The target is an HTH marR-type domain-containing protein from Oxalobacteraceae.

Target sequence: MGERYLKSVRLLAECMQGFERVSGDAVRQNGLTHAQFDIIATLGNTTGMSYKELGERTLITKGTLTGVIERLEQKGLVLRERSCDDKRSFFVRLTPAGDQVFCDVFPKVIARGKELFTAYSDADFAALEDALGLLRARIRGNDDGDSPTPSPFHLKETP

Starting minibinder sequence: MTVAEKWALLRRLRREFRRTKRAWLRTGDMGLFRLAFFLKFAQFMVLDALPDDEAREARDRGGD

Predicted structure:
């Protein structure tokens, strides 16, 4: 007889891993790596961003950002422009082809994530939220070695 | 949710994403990476739920 809570912990881990796989599969089925999708979806319907801003808003590490942008540029999906006065700052925006890819792919990927919940009623969401909320409160309420500083908000709650 | 509440949620998700990504990069903890991944996707879902004009503005101001 194993520890009873391990089944619940395993299910939580499997759910997070499954969500990553489902989202990633949808991205790949549309011809993109997840890093490429992250850039395209972040730049979509914007005027463009610096490398610094993209690094802050995406899951792409600083060490790989240049390579991903170069691959997208080779595909004709982004345009890099060097800042004329600032040495080595790059500004990145979608080309018209990149914007078309954004418009074609972004809704499909979002829809795949939403499909996981199409059978959920309001009561199903409430039950899930209650269970996760109780666990989160237990985790936050247990000693973690330090008194927590006040947090202005919880990620789970909408303001 | 009102449009104002969605903006507030988006700002909170962006802040938590940055904090979580920094912790992942410092520690290499793949649990933190998975959380950051989820937070990034949640931002996309909120953007998709905003009216078109608001979504465009929110995407442009995401660098604020």
């Amino acid at each position: 007889m194993g520890e009873r809570y391990l089944k619940s912990v395993r299910l939580l881990a499997e759910c997070m891993q499954g969500f990553e796989r489902v989202s990633g599969d949808a991205v790949r089925q549309n011809g993109l790596t997840h890093a490429q999708f992250d850039i395209i979806a972040t730049l979509g319907n914007t005027t463009g961003m610096s490398y610094k801003e993209l690094g802050e808003r995406t899951l792409i590490t600083k060490g790989t950002l240049t390579g991903v942008i170069e691959r997208l540029e080779q595909k004709g999906l982004v345009l890099r422009e060097r800042s004329c006065d600032d040495k080595r700052s790059f500004f990145v925006r979608l080309t018209p082809a990149g914007d078309q890819v954004f418009c074609d792919v972004f809704p499909k990927v979002i829809a795949r994530g939403k499909e996981l919940f199409t059978a959920y009623s309001d009561a199903d969401f409430a039950a899930l939220e209650d269970a996760l909320g109780l666990l989160r409160a237990r985790i936050r309420g247990n000693d973690d070695g330090d008194s927590p500083t006040p947090s202005p908000f919880h990620l789970k709650e909408t303001p | 949710m009102t449009v104002a509440e969605k903006w507030a949620l988006l700002r909170r998700l962006r802040r938590e994403f940055r904090r979580t990504k920094r912790a992942w990069l410092r520690t290499g903890d793949m649990g933190l990476f998975r959380l950051a991944f989820f937070l990034k996707f949640a931002q996309f879902m909120v953007l998709d739920a905003l009216p078109d004009d608001e979504a465009r503005e929110a995407r442009d101001r995401g660098g604020d």

All structures and outcomes here are computed predictions, untested by experiment.

## Round 1

Q: The binder's loop residue Gly63 grazes target Glu53 and Arg57. After mutating glycine 63 to lysine, should the binder attach better than the starting design?

A: No, it is predicted to attach far less well, with no reliable bound arrangement. The loop may need glycine's flexibility. The starting design remains the current lead.

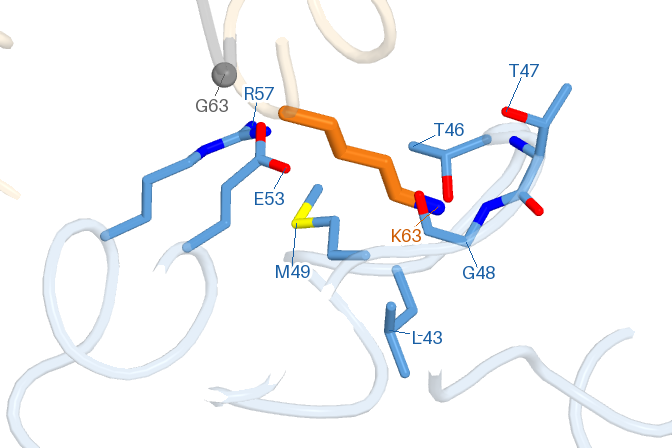
Glycine 63 (gray) to lysine (orange), overlaid on the earlier pose, with target residues including Glu53 and Arg57 in blue. Each close-up shows one of several predicted models, with close polar atoms joined by dashes; a bond that most other predictions lack is treated as absent in the text.

## Round 2

Q: Phe41, in the binder's second helix, rests against target Phe19, Ile110 and Gly113. Is binding better with phenylalanine 41 to glycine?

A: No, predicted binding is far worse, and the binder's placement becomes uncertain. Removing the ring probably leaves a hydrophobic patch uncovered.

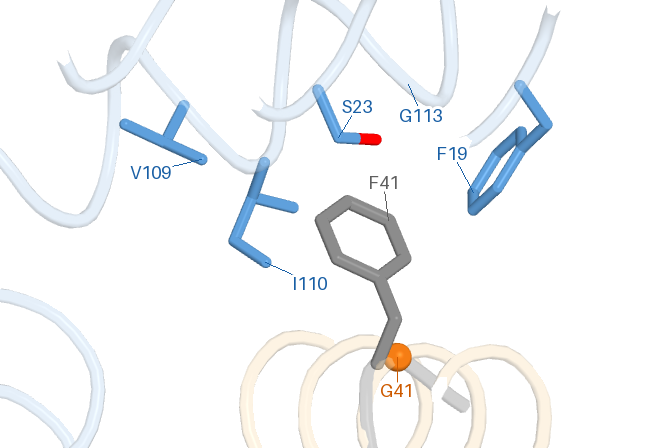
Phenylalanine 41 to glycine, overlaid on the earlier pose near target Phe19, Ile110 and Gly113.

## Round 3

Q: Lys21, in the binder's first helix, touches target Leu59 and hydrogen-bonds to the backbone of Gly55, Thr58 and Ile60. Lysine 21 to tyrosine: keep or toss?

A: Toss; modelled binding worsens sharply, leaving no dependable pose. Tyrosine likely cannot engage several backbone carbonyls as lysine's charged tip can.

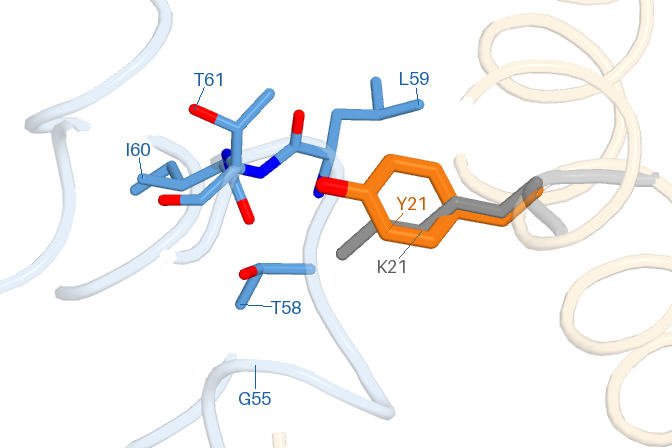
Lysine 21 to tyrosine, overlaid on the earlier pose near target Gly55, Thr58 and Ile60.

## Round 4

Q: Consider aspartate 64 to isoleucine, at the binder's last residue, which has no steady target contact. Does it raise, lower or preserve binding?

A: It lowers predicted binding, and the pose becomes uncertain. The contacts do not explain why.

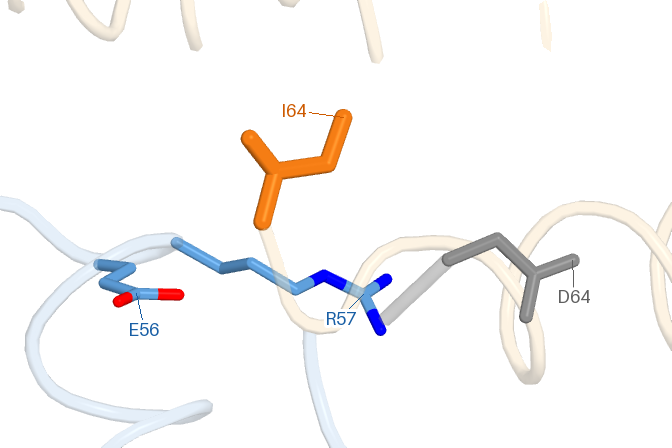
Aspartate 64 to isoleucine, overlaid on the earlier pose near target Glu56 and Arg57.

## Round 5

Q: Phe38, in the binder's second helix, leans on target Phe19. Should the phenylalanine 38 to methionine variant bind worse than the current lead?

A: Yes, it is expected to bind far worse, with no trustworthy pose. A flexible chain may be a poor substitute for ring-against-ring packing.

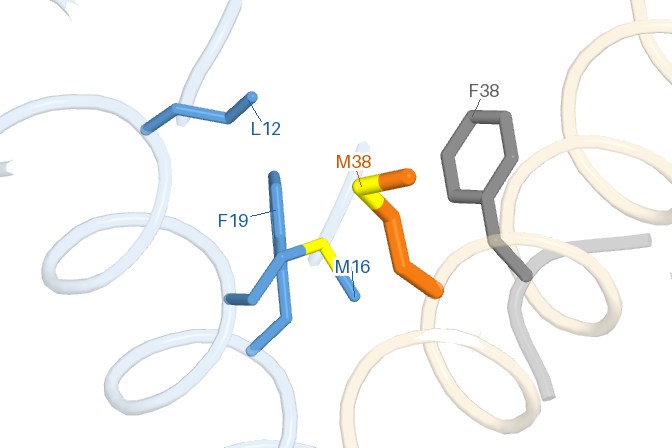
Phenylalanine 38 to methionine, with target Leu12, Met16 and Phe19.

## Round 6

Q: Arg56, in the binder's third helix, lies against target Asn45. After arginine 56 to glutamate, does the binder attach better?

A: No, predicted attachment is much weaker, and no clear pose emerges. Glutamate, shorter and oppositely charged, may fit this target loop poorly.

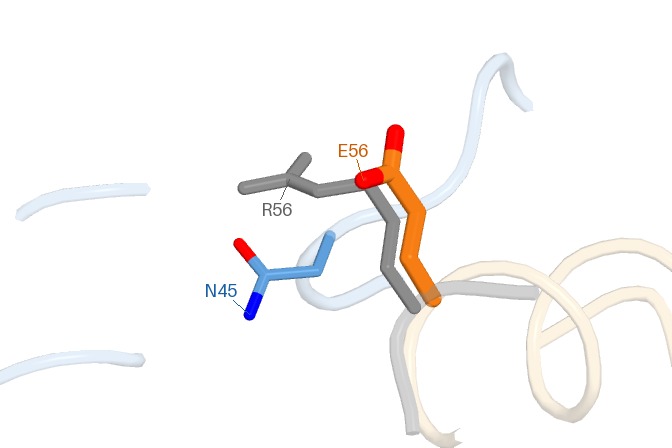
Arginine 56 to glutamate, overlaid on the earlier pose near target Asn45.

## Round 7

Q: The binder's loop residue Gly62 only brushes target Arg57. Is binding better with glycine 62 to tyrosine?

A: No, computed binding is far worse, and the binder cannot be placed reliably. A bulky ring may crowd the loop or restrict its bending.

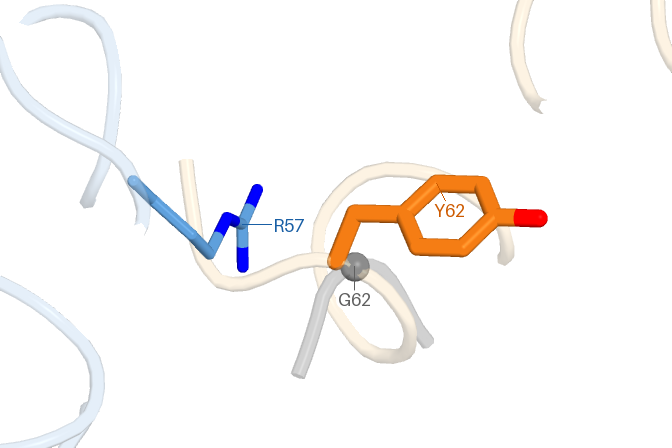
Glycine 62 to tyrosine, overlaid on the earlier pose near target Arg57.

## Round 8

Q: The current lead still has Arg56 against target Asn45. Arginine 56 to serine: keep or toss?

A: Toss; predicted binding falls steeply, without a settled pose. Since neutral serine also fails, losing arginine's reach or positive charge probably matters beyond any harm from glutamate's negative charge.

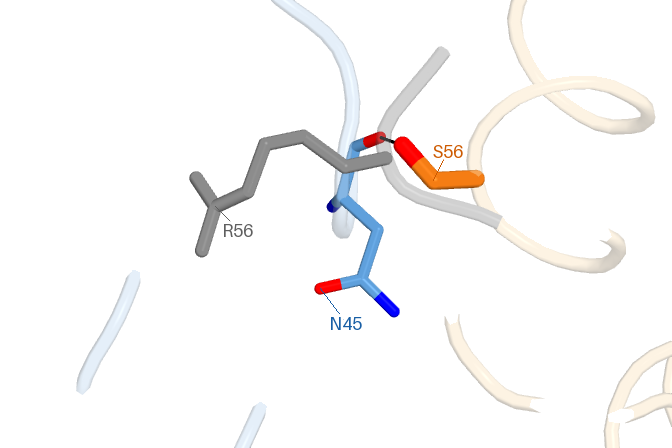
Arginine 56 to serine, with target Asn45.

## Round 9

Q: Consider arginine 12 to glutamine, at a site in the binder's first helix with no lasting target contact. Does it raise, lower or preserve binding?

A: It raises predicted binding, and this variant becomes the current lead. Gln12 has no steady partner either. Binder Phe41 trades target Gly113 for Ser23, binder Phe37 leaves target Phe19, and binder Lys21 loses its hydrogen bond to target Ile60. These shifts do not readily explain the gain.

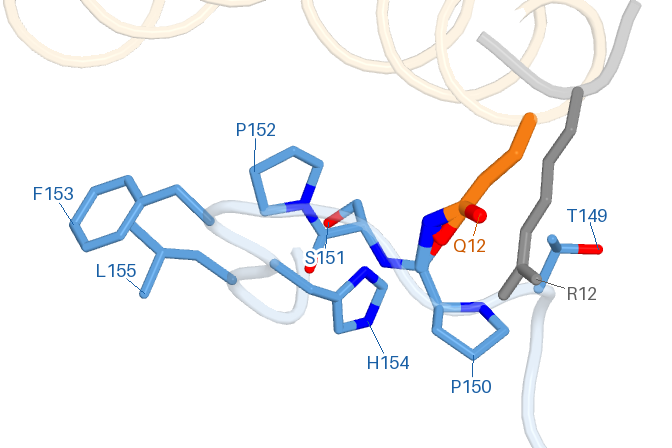
Arginine 12 to glutamine, with target residues Thr149 through Leu155.

## Round 10

Q: Trp24, in the binder's first helix, sits against target Thr61. Should the tryptophan 24 to glutamine variant bind worse than the current lead?

A: Yes, far worse in the prediction. Gln24 holds no steady contact, although binder Leu25 now meets target Thr61 and binder Lys21 regains its bond to target Ile60. Apparently neither makes up for the broad ring.

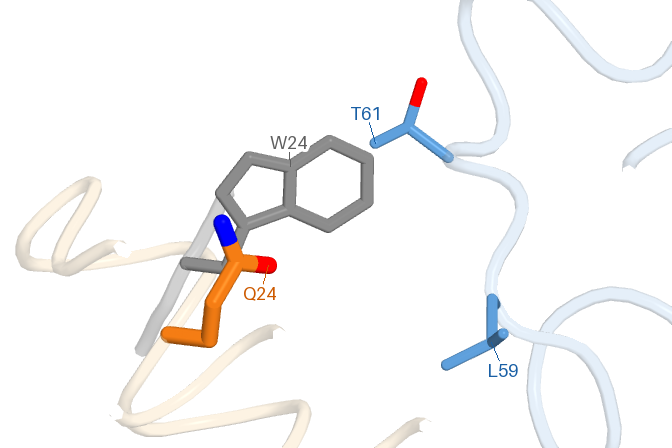
Tryptophan 24 to glutamine, with target Leu59 and Thr61.

## Round 11

Q: Arg34, in the binder's second helix, forms a salt bridge with target Glu20. After arginine 34 to phenylalanine, does the binder attach better?

A: No, it is predicted to attach less well. The ring touches target Met16, Gln17 and Glu20, while among other shifts binder Phe44 loses target Phe37. The added packing seems not to repay the lost charge pair.

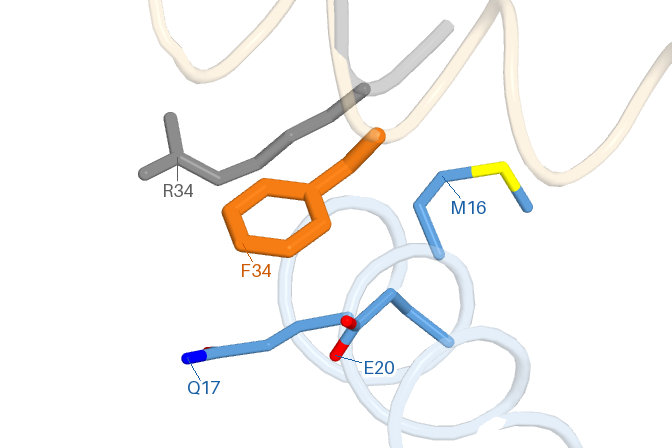
Arginine 34 to phenylalanine, with target Met16, Gln17 and Glu20.

## Round 12

Q: Binder Phe41 now contacts target Phe19, Ser23, Val109 and Ile110. Is binding better with phenylalanine 41 to asparagine?

A: No, modelled binding is far worse, with no credible pose. Like the glycine result, this suggests that the mostly nonpolar patch needs a large hydrophobic partner.

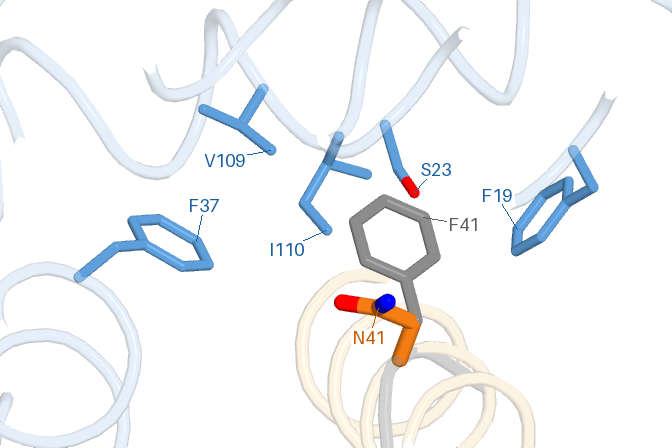
Phenylalanine 41 to asparagine, overlaid on the earlier pose near target Phe19, Ser23, Val109 and Ile110.

## Round 13

Q: Arg19, in the binder's first helix, has no consistent target contact. Arginine 19 to leucine: keep or toss?

A: Either; predicted binding is about the same, probably because leucine also stays out of the interface. The current lead retains arginine.

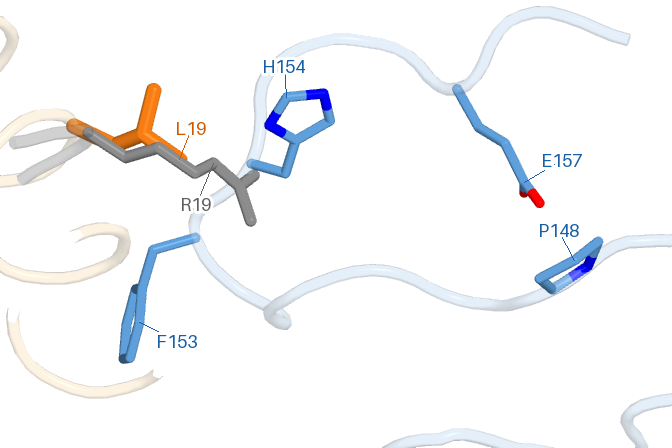
Arginine 19 to leucine, with target Pro148, Phe153, His154 and Glu157.

## Round 14

Q: Consider methionine 45 to lysine, where the binder's second helix meets target Gly113. Does it raise, lower or preserve binding?

A: It greatly lowers predicted binding, and the pose is unresolved. Lysine may bury a charge or be repelled by nearby target Lys114.

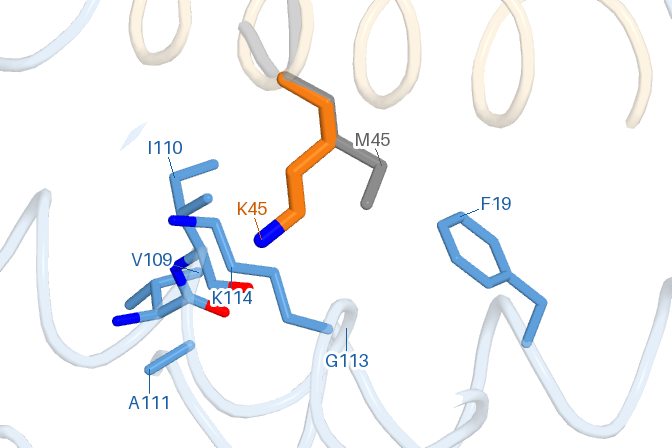
Methionine 45 to lysine, overlaid on the earlier pose near target Ile110, Gly113 and Lys114.

## Round 15

Q: Asp60, in the binder's third helix, touches target Thr46 and hydrogen-bonds to the backbone of Thr47. Should the aspartate 60 to methionine variant bind worse than the current lead?

A: No, it is predicted to bind better, and Met60 joins Gln12 in the current lead. Methionine lies against both threonines, perhaps at a lower cost in shedding water than aspartate pays. Elsewhere, binder Phe41 trades target Val109 for Gly113, and binder Arg34 loses its packing against target Glu20 but keeps the salt bridge.

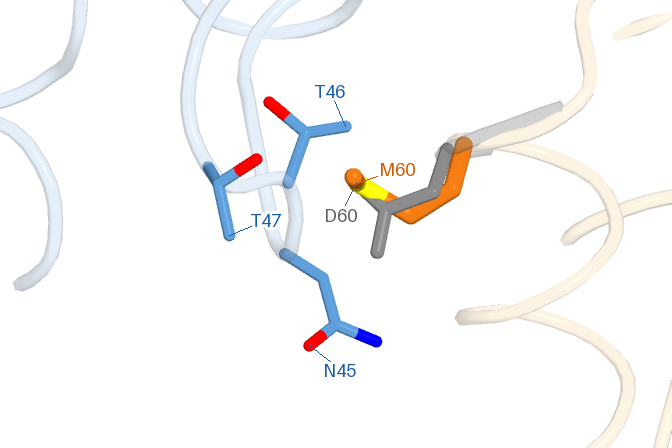
Aspartate 60 to methionine, with target Asn45, Thr46 and Thr47.

## Round 16

Q: Binder Lys21 now hydrogen-bonds to the target backbone at Gly55 and Thr58. After lysine 21 to glutamine, does the binder attach better?

A: No, computed attachment is far weaker, and its placement is unreliable. Glutamine and tyrosine can both donate hydrogen bonds, so lysine's charge and geometry are probably what count.

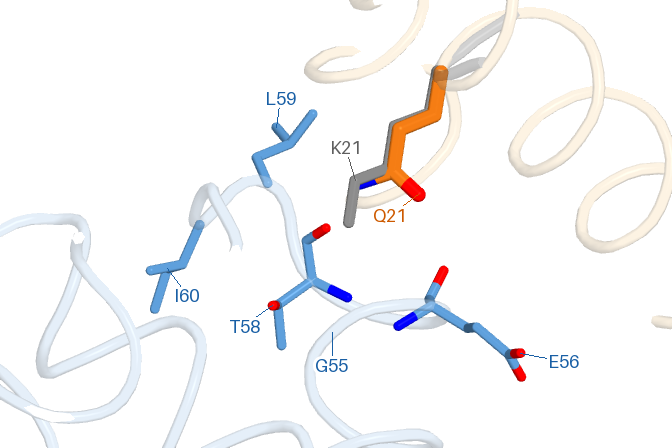
Lysine 21 to glutamine, overlaid on the earlier pose near target Gly55 and Thr58.

## Round 17

Q: Phe37, in the binder's second helix, contacts target Glu20, Ser23, His34 and Leu59. Is binding better with phenylalanine 37 to arginine?

A: Yes, predicted binding is better, and the mutation enters the current lead. Arg37 keeps those contacts except Ser23 and takes over the Glu20 salt bridge from binder Arg34. Binder Lys21 and Trp24 gain packing against target Leu59, and Trp24 also meets target Thr61. Arginine likely suits this partly polar site by combining a long packing surface with a complementary charge.

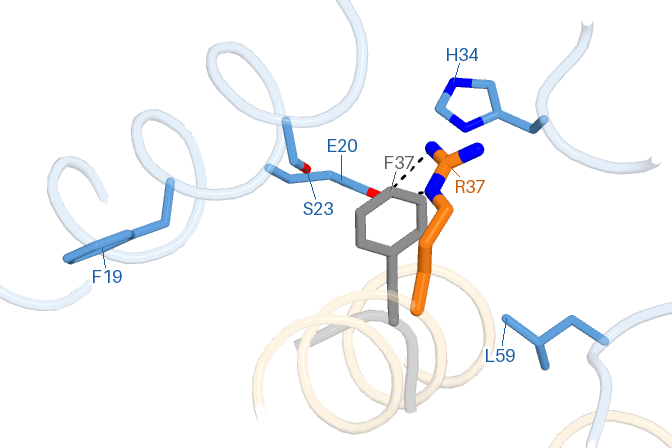
Phenylalanine 37 to arginine, with target Glu20, Ser23, His34 and Leu59.

## Round 18

Q: Binder Phe38 now rests against target Met16 and Phe19. Phenylalanine 38 to tyrosine: keep or toss?

A: Either; expected binding is about the same, and the current lead retains phenylalanine. Tyr38 only skims target Phe19. The contrast with methionine suggests a preference for a ring, though such light contact leaves the reason unclear.

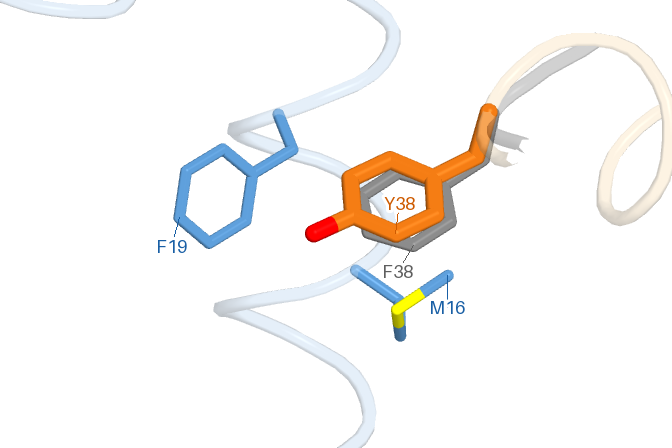
Phenylalanine 38 to tyrosine, with target Met16 and Phe19.

## What the predictions favor

The best design combines arginine 12 to glutamine, aspartate 60 to methionine and phenylalanine 37 to arginine. It is predicted to bind far better than the start, with a confidently modelled interface.

Final sequence: MTVAEKWALLRQLRREFRRTKRAWLRTGDMGLFRLARFLKFAQFMVLDALPDDEAREARMRGGD

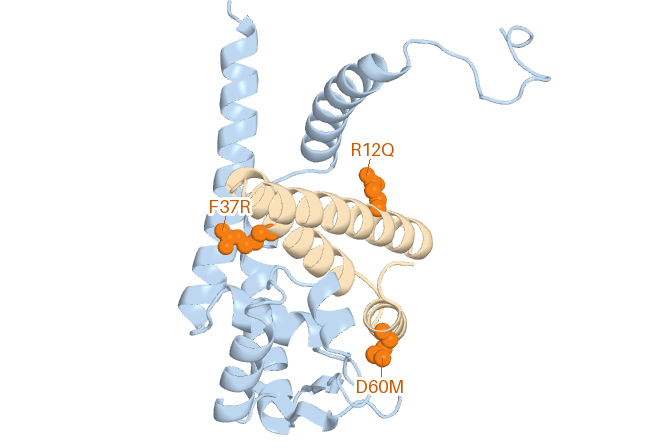
The final complex, with the target pale blue, the binder pale orange and side chains that differ from the start as orange spheres.

The predictions favor a hydrophobic face on the binder's second helix: an aromatic ring at 38 by target Phe19, with Phe41 and Met45 against target Ile110 and Gly113. Beside it, they favor arginine at 37 and, at least before that mutation, at 34, both facing target Glu20. Along the target's loops, the binder does best with Lys21 bonding to backbone, Trp24 covering Leu59 and Thr61, Arg56 reaching Asn45 and Met60 against Thr46.

Other modelled contacts go unprobed by mutation. Binder Lys40 and Asp48 form salt bridges with target Asp38 and Lys114, respectively, binder Phe17 and Phe44 add packing, and binder Arg59 bonds to the target backbone.

The predictions argue against small or polar residues at binder position 41, methionine at 38, lysine at 45, and giving up Lys21, Trp24 or Arg56. They also disfavor bulk at Gly62 and Gly63 and isoleucine at 64, even though this end of the binder makes little contact with the target.